User: A tryptophan sits in a loop at one end of an otherwise helical site on the DUF5082 domain-containing protein from Eubacteriales. What does this surface ask of a 63-residue minibinder?

Target: MANKNQATISSAKYEINQANYRISECQNEIQGLEKKIERLEGAKQKLQTYKLNIESEKFDITQKLSCSSWKGSNKEEYEEIAEEQLKPCYQTYYDETDRAVDAIMDEITRLENQIYDQEGVIGWLKSQINSLGNYIETLLN

Starting binder: MIEIIKVAEKILEIMIDNLIEFKEDSDGDGDLFQILINGLKEVLKELKKFESKFKKVLARSSQ

The two are predicted to dock like this:
């Protein structure tokens, strides 16, 4: 029995336990960030689909206006409202949707960077655990 | 025309609801998303106005 090293070994074991606990905390943080990214990816995919629908509907407006079967004295007012007001409104709708996609992509990038930071901390903690384990082995001999 | 507008209104309402849920869950950068939500709400308001305008035009032409 080597009493001269027992307090040092106990301190190193305590530090290993603290490092393992910190790793678990980092892993929980990463899991939360990954869930948030998954929700944002779903939202982005939905908005991209809506952008395509907006473009298709804007084309349908043009098709409806080119139809010659319209009757009635208010045709000019109908066409003016559609061409001068409604189509620009659909363009604003598309642009606002596109800005939302861009904001979501920026947020995903910020969250991914936070995951990389946590993974870096985990890597450092694992290196410390290995070093402390080797130190303990040295003291036991 | 009115059919086209009604489809856009429905999709826009779903988009707004989704963005509101995301903003409430995020804890964070709500200002940009709130500006975008407000912009989409204004588009929805304008689409409802156009629906009413086209209904009035069609009603006048049928009398």

Advisor: The binder lays two helices along the site, contacting a largely hydrophobic strip with charged residues around it. All structures and binding effects here come from computation, and none is an experimental measurement. Each trial mutates the binder and is compared with the parent sequence, meaning the best design so far.

User: Would you expect F50I, in helix 2, to loosen the binder's hold?

Advisor: No, it tightens the predicted hold greatly. Isoleucine keeps the ring's contacts with target Q85, L86 and C89 and gives up I81, while binder F22, V43 and E46 gain target R39, T92 and C89, respectively. A less bulky side chain may let the helix settle better. F50I joins the parent sequence.

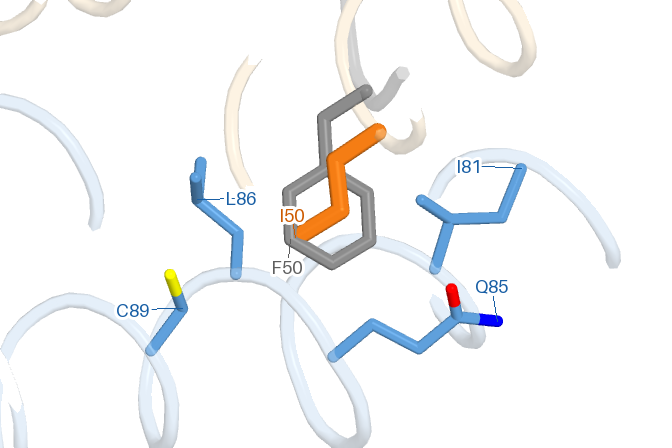
F50I beside target I81, Q85, L86 and C89, with the old side chain gray, the new one orange and target residues blue. The close-ups each come from a single predicted structure, whose polar contacts are dashed; some don't hold up in repeat predictions, and the text doesn't count them.

User: Is the helix 1 variant A8F+L12V+D25L worse at binding than the parent sequence?

Advisor: Yes, it is predicted to be far worse. Binder F8 reaches beyond target Y90 to I54, C89 and Y93, and binder V12 still meets Y93. Binder L25 trades a salt bridge with target R39 for nonpolar contact with R39 and L40, and binder I4 loses its backbone hydrogen bond to target Y90. Crowding or the lost charge pair could be responsible, but neither is isolated.

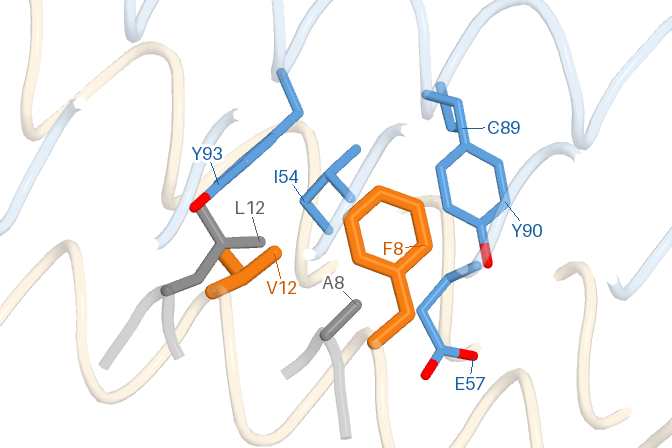
A8F+L12V with target I54, E57, C89, Y90 and Y93.

User: With I4M+G28D+F54V, would the binder hold on more firmly?

Advisor: No, less firmly, by prediction. In helix 1, M4 keeps its neighbors but loses the backbone hydrogen bond to target Y90. In the loop, D28 only grazes target R110, as glycine does. In helix 2, V54 retains target Y78 but lets go of I81, A82 and L86. Binder M1 also loses target I61 and L65, so several losses could contribute.

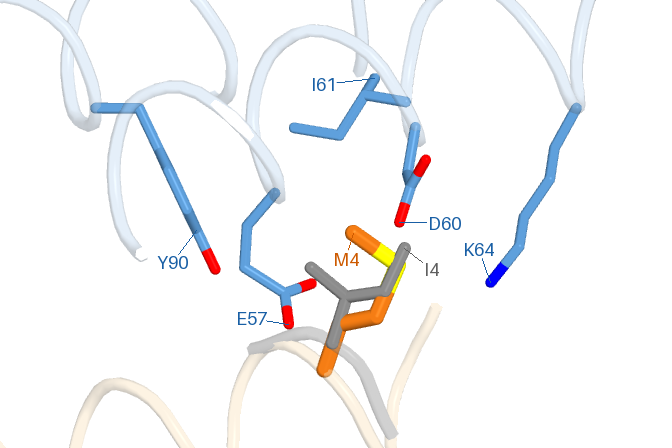
I4M among target E57, D60, I61, K64 and Y90.

User: Does I5F, in helix 1, make a better or a worse binder?

Advisor: A far worse one, in the predictions. Either side chain contacts target L86, but with the ring present, binder M1 loses target I61 and L86, and binder I4 loses target D60. The extra bulk probably displaces the start of the helix.

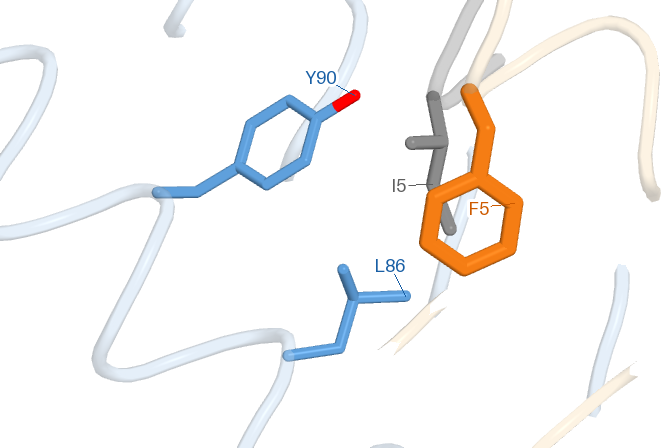
I5F next to target L86 and Y90.

User: Would you expect F22L+L32P+S61A to weaken the hold?

Advisor: No, the modelled hold strengthens. In helix 1, L22 keeps target L40 and A43 and exchanges R39 for I104. P32 loses leucine's contact with target A103, though it sits at the start of helix 2, where proline is generally well accommodated. At that helix's other end, A61 stays against target W70 without serine's hydrogen bond to N74. Binder F33 gains target A103, and binder D27 forms a salt bridge with target R110 while nearing the like-charged E107. All three mutations enter the parent sequence, with no credit assigned individually.

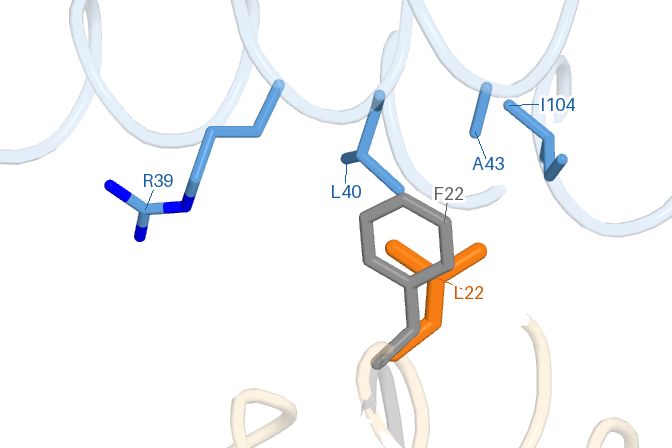
F22L with target R39, L40, A43 and I104.

User: Is the loop variant G28Q worse than this parent sequence?

Advisor: No, its computed binding is equivalent. Glutamine rests against target R110, which glycine hardly reaches, but the added contact brings no clear benefit. Ties are not carried forward, so glycine stays.

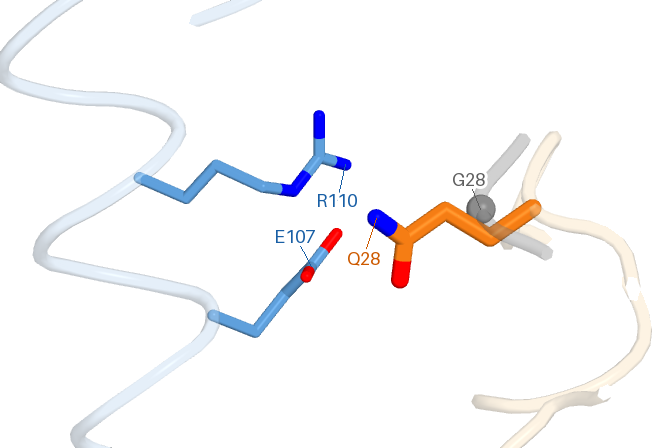
G28Q near target E107 and R110.

User: Would L36A, in helix 2, give a firmer grip?

Advisor: Yes, the predicted grip is firmer. Alanine meets target R99 and A100 just as leucine does. Binder P32, K53 and A61 gain target A103, I81 and N74, respectively, although binder I4 loses target D60, I61 and the hydrogen bond to Y90. A small, helix-friendly side chain plausibly fits more easily against the target helix. L36A joins the parent sequence.

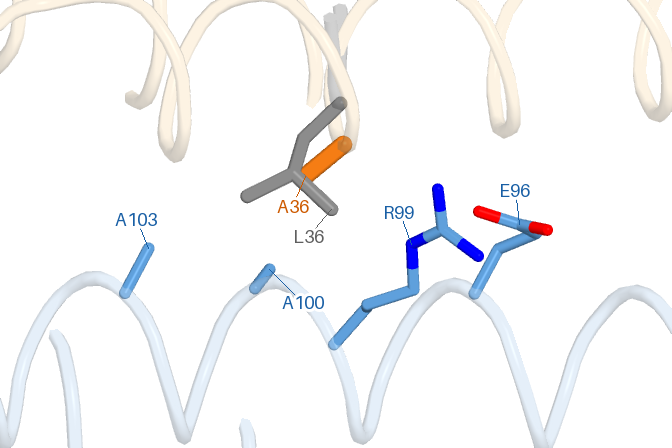
L36A facing target E96, R99, A100 and A103.

User: Does the reversal L22F make the binder better or worse?

Advisor: Neither; predicted binding stays comparable. Leucine here touches target L40 and I104, whereas phenylalanine touches L40 and A43. Either hydrophobic side chain seems adequate, which suggests that F22L does not by itself account for the earlier gain.

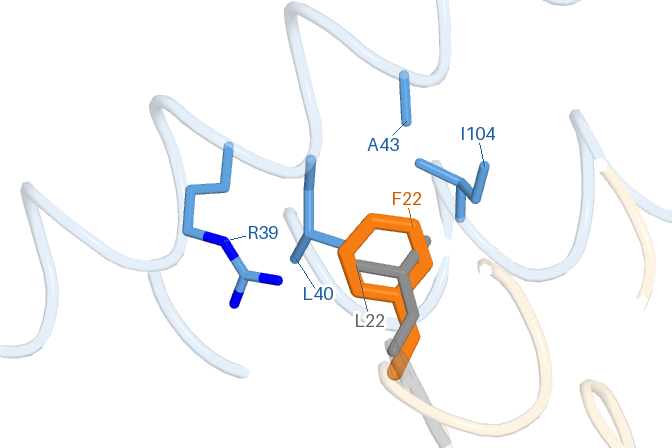
L22F beside target R39, L40, A43 and I104.

User: Should the reversal A61S loosen the hold?

Advisor: No, the expected hold is about unchanged. Alanine lies against target W70 and N74, while serine only skims them. With both reversals neutral, L32P becomes a plausible source of that trio's gain, though no trial tests it alone.

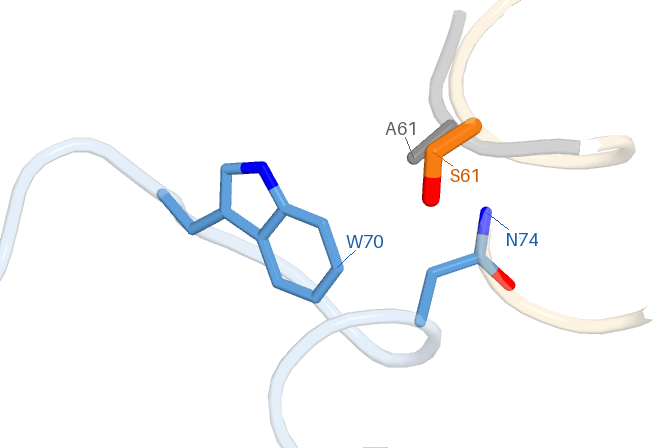
A61S with target W70 and N74.

User: Is M15I+E21A+I50L worse at binding than the parent sequence?

Advisor: No, it is modelled as equivalent. In helix 1, I15 keeps target L47 and Y50 but lacks methionine's reach to Y93 and T97, and A21 drops a salt bridge with target R39. Binder L50 meets target Q85, L86 and C89 like isoleucine, consistent with a preference for a medium-sized aliphatic side chain there.

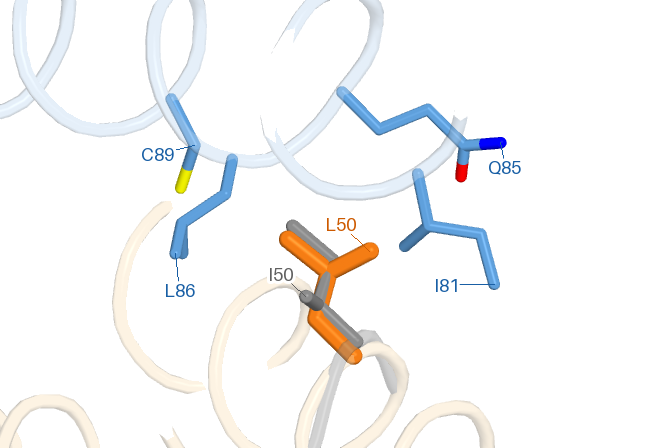
I50L against target I81, Q85, L86 and C89.

User: With I11N+V57A+R60I, would the binder hold more tightly?

Advisor: No, about as tightly as before, by prediction. In helix 1, N11 still contacts target Y50. Late in helix 2, A57 largely gives up valine's packing against target N74, E77 and Y78, and I60 loses arginine's salt bridge with target E77. The contacts do not explain why these losses cost so little.

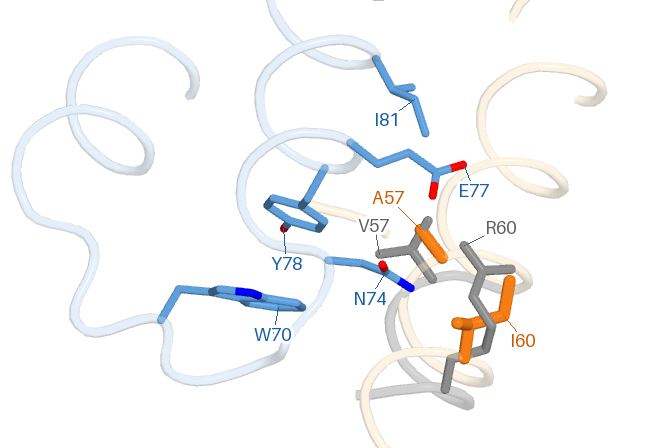
V57A+R60I near target W70, N74, E77, Y78 and I81.

User: Does V7N, in helix 1, improve or impair binding?

Advisor: Neither; the computed result is comparable. Valine has no steady target contact, and asparagine adds a hydrogen bond to target E57. Such a bond may do little more than replace bonds to water.

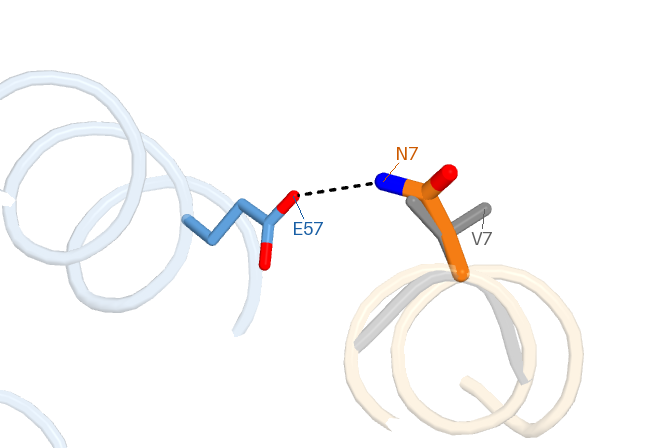
V7N and target E57.

User: Would you expect F54V alone to loosen the grip?

Advisor: No, the modelled grip is much the same. Valine again keeps target Y78 and loses the ring's contacts with I81, A82 and L86. This points toward I4M, G28D or the combination as the cause of the earlier decline, although the parent sequence now differs.

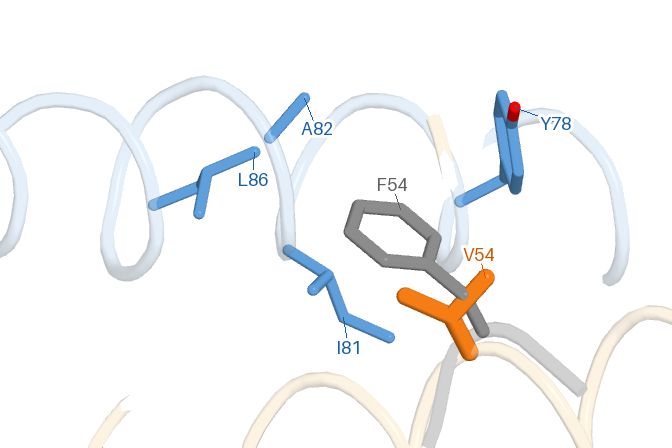
F54V with target Y78, I81, A82 and L86.

User: Is L22K+F33M+A61L a poorer binder than the parent sequence?

Advisor: Yes, it is predicted to be poorer. Binder K22 leaves target L40 and I104 for A43 and the positively charged R39. Early in helix 2, M33 keeps target A103 and I104 but loses E107, while binder L61 retains target W70 and N74. Placing lysine on a hydrophobic patch beside an arginine is a likely cost, but the other mutations may contribute.

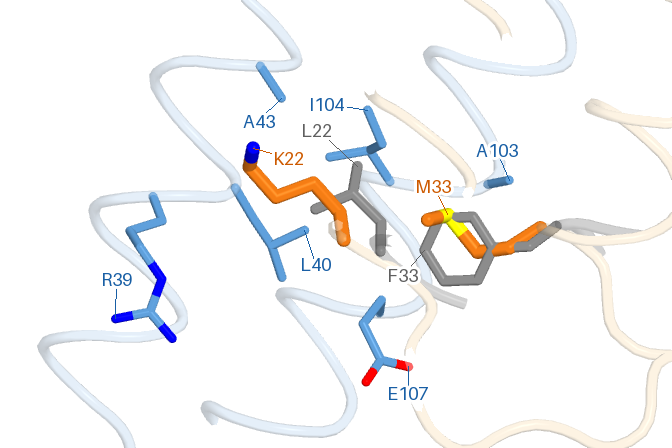
L22K+F33M among target R39, L40, A43, A103, I104 and E107.

User: Would E24K+P32G+K45S make the binder hold more firmly?

Advisor: No, the expected hold is about as firm. Positions 24 in helix 1 and 45 in helix 2 have no lasting target contact before or after. Binder G32 merely brushes target A103, where proline rests, so the proline ring itself appears dispensable.

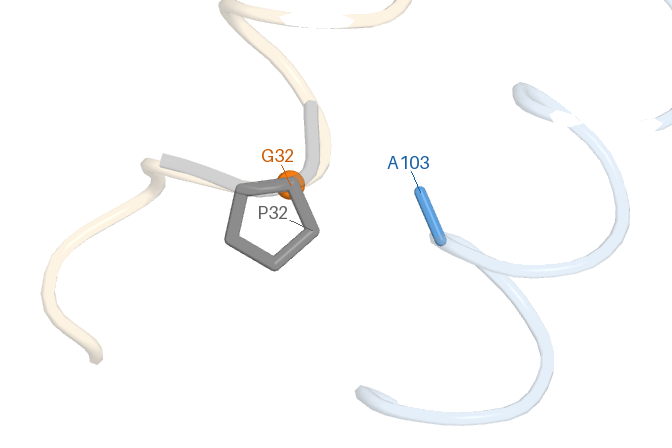
P32G beside target A103.

User: Does E21Q turn this into a better or a worse binder?

Advisor: Neither; it remains comparable in the predictions. Neutral glutamine loses the salt bridge with target R39 and finds no steady replacement. As the variant containing E21A also suggests, this charge pair seems to add little.

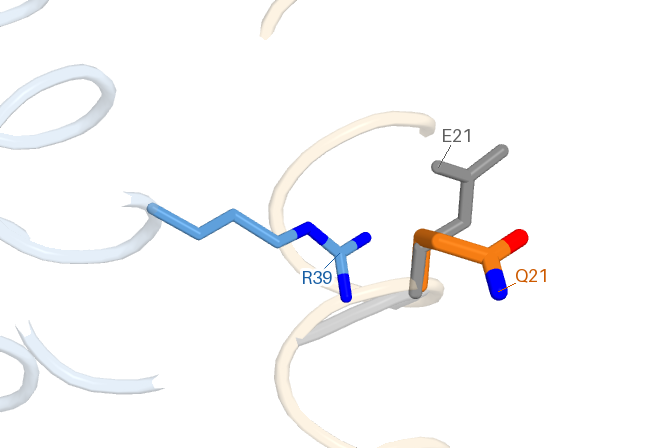
E21Q and target R39.

User: Is A8S+E21A+I50L likely to slacken the hold?

Advisor: No, the computed hold is essentially unchanged. Binder S8 forms hydrogen bonds with target E57 and Y90, which alanine scarcely contacts. Binder A21 again gives up the salt bridge to target R39, and binder L50 keeps target Q85, L86 and C89. A small polar residue appears to fit at position 8, without a net gain in this combination.

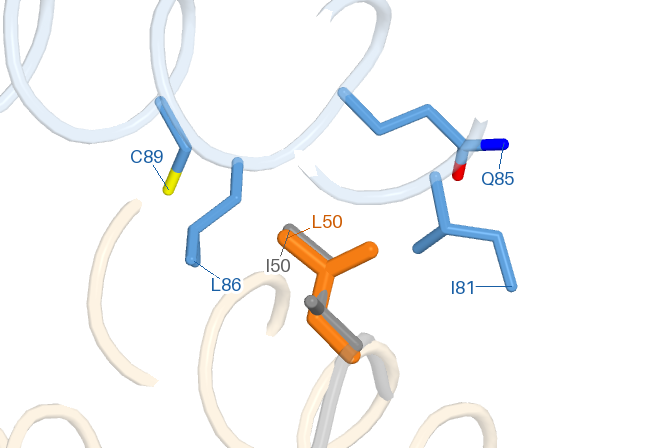
I50L with target I81, Q85, L86 and C89.

User: Does K10R+I11T+V57I bind less well than the parent sequence?

Advisor: No, predicted binding is equivalent. Position 10 in helix 1 has no steady target contact either way, and binder T11 keeps target Y50. Binder I57 adds target W70 to valine's N74, E77 and Y78, and binder I4 regains its backbone hydrogen bond to target Y90. Added contacts again bring no clear advantage, and the parent sequence stands.

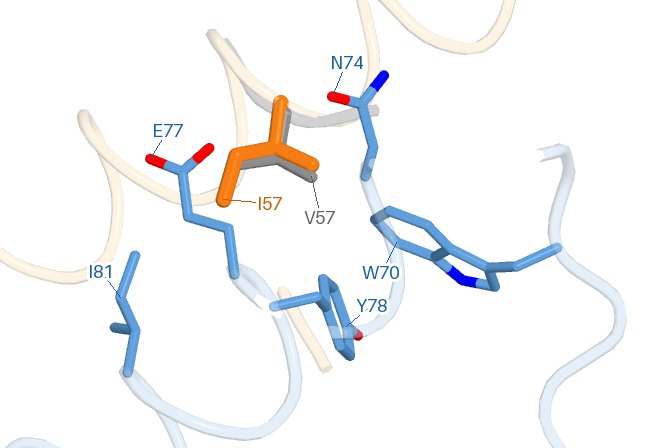
V57I among target W70, N74, E77, Y78 and I81.

User: Which design ranks highest overall?

Advisor: The one carrying F22L+L32P+L36A+I50 in place of F50, together with S61A. It is predicted to bind far better than the start, and its interface is modelled with confidence.

Its sequence is: MIEIIKVAEKILEIMIDNLIELKEDSDGDGDPFQIAINGLKEVLKELKKIESKFKKVLARASQ

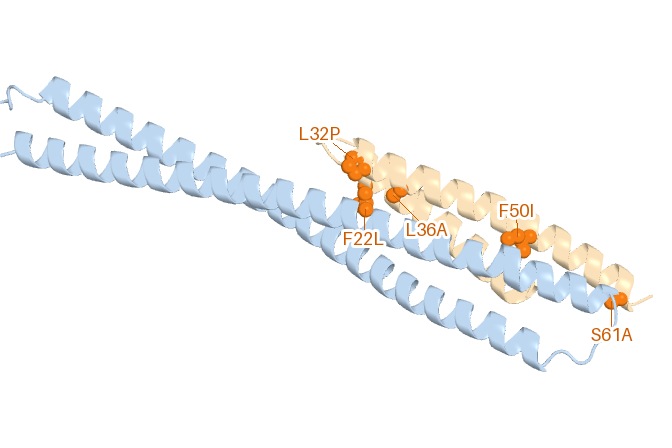
The whole final complex, with the target pale blue, the binder pale orange and side chains that differ from the start as orange spheres.

User: So what does this target want from a binder?

Advisor: The predictions favor a long hydrophobic face with carefully sized side chains. Along helix 1 and its tip, binder M1 and I5 cover target L86, binder L12 and M15 meet target Y93, and binder L22 meets target L40. Along helix 2, F33, A36, L47 and I50 follow the target from I104 through A100 and Y90 to L86, and binder L58 reaches target W70.

The clearest preferences are for less bulk: isoleucine over phenylalanine at binder positions 5 and 50, and alanine over leucine at 36. Leucine also appears acceptable at 50, as do leucine or phenylalanine at 22 and alanine or serine at 61.

Less certainly, since the evidence comes from combined mutations, the predictions favor isoleucine at 4, a small residue at 8, proline or glycine at 32, and binder D25 paired with target R39, while disfavoring lysine at 22. The salt bridges from binder E21 and R60 look optional, and extra polar contacts from positions 7 and 28 bring no predicted gain. Above all, they favor avoiding a large side chain where a smaller one already fills the space.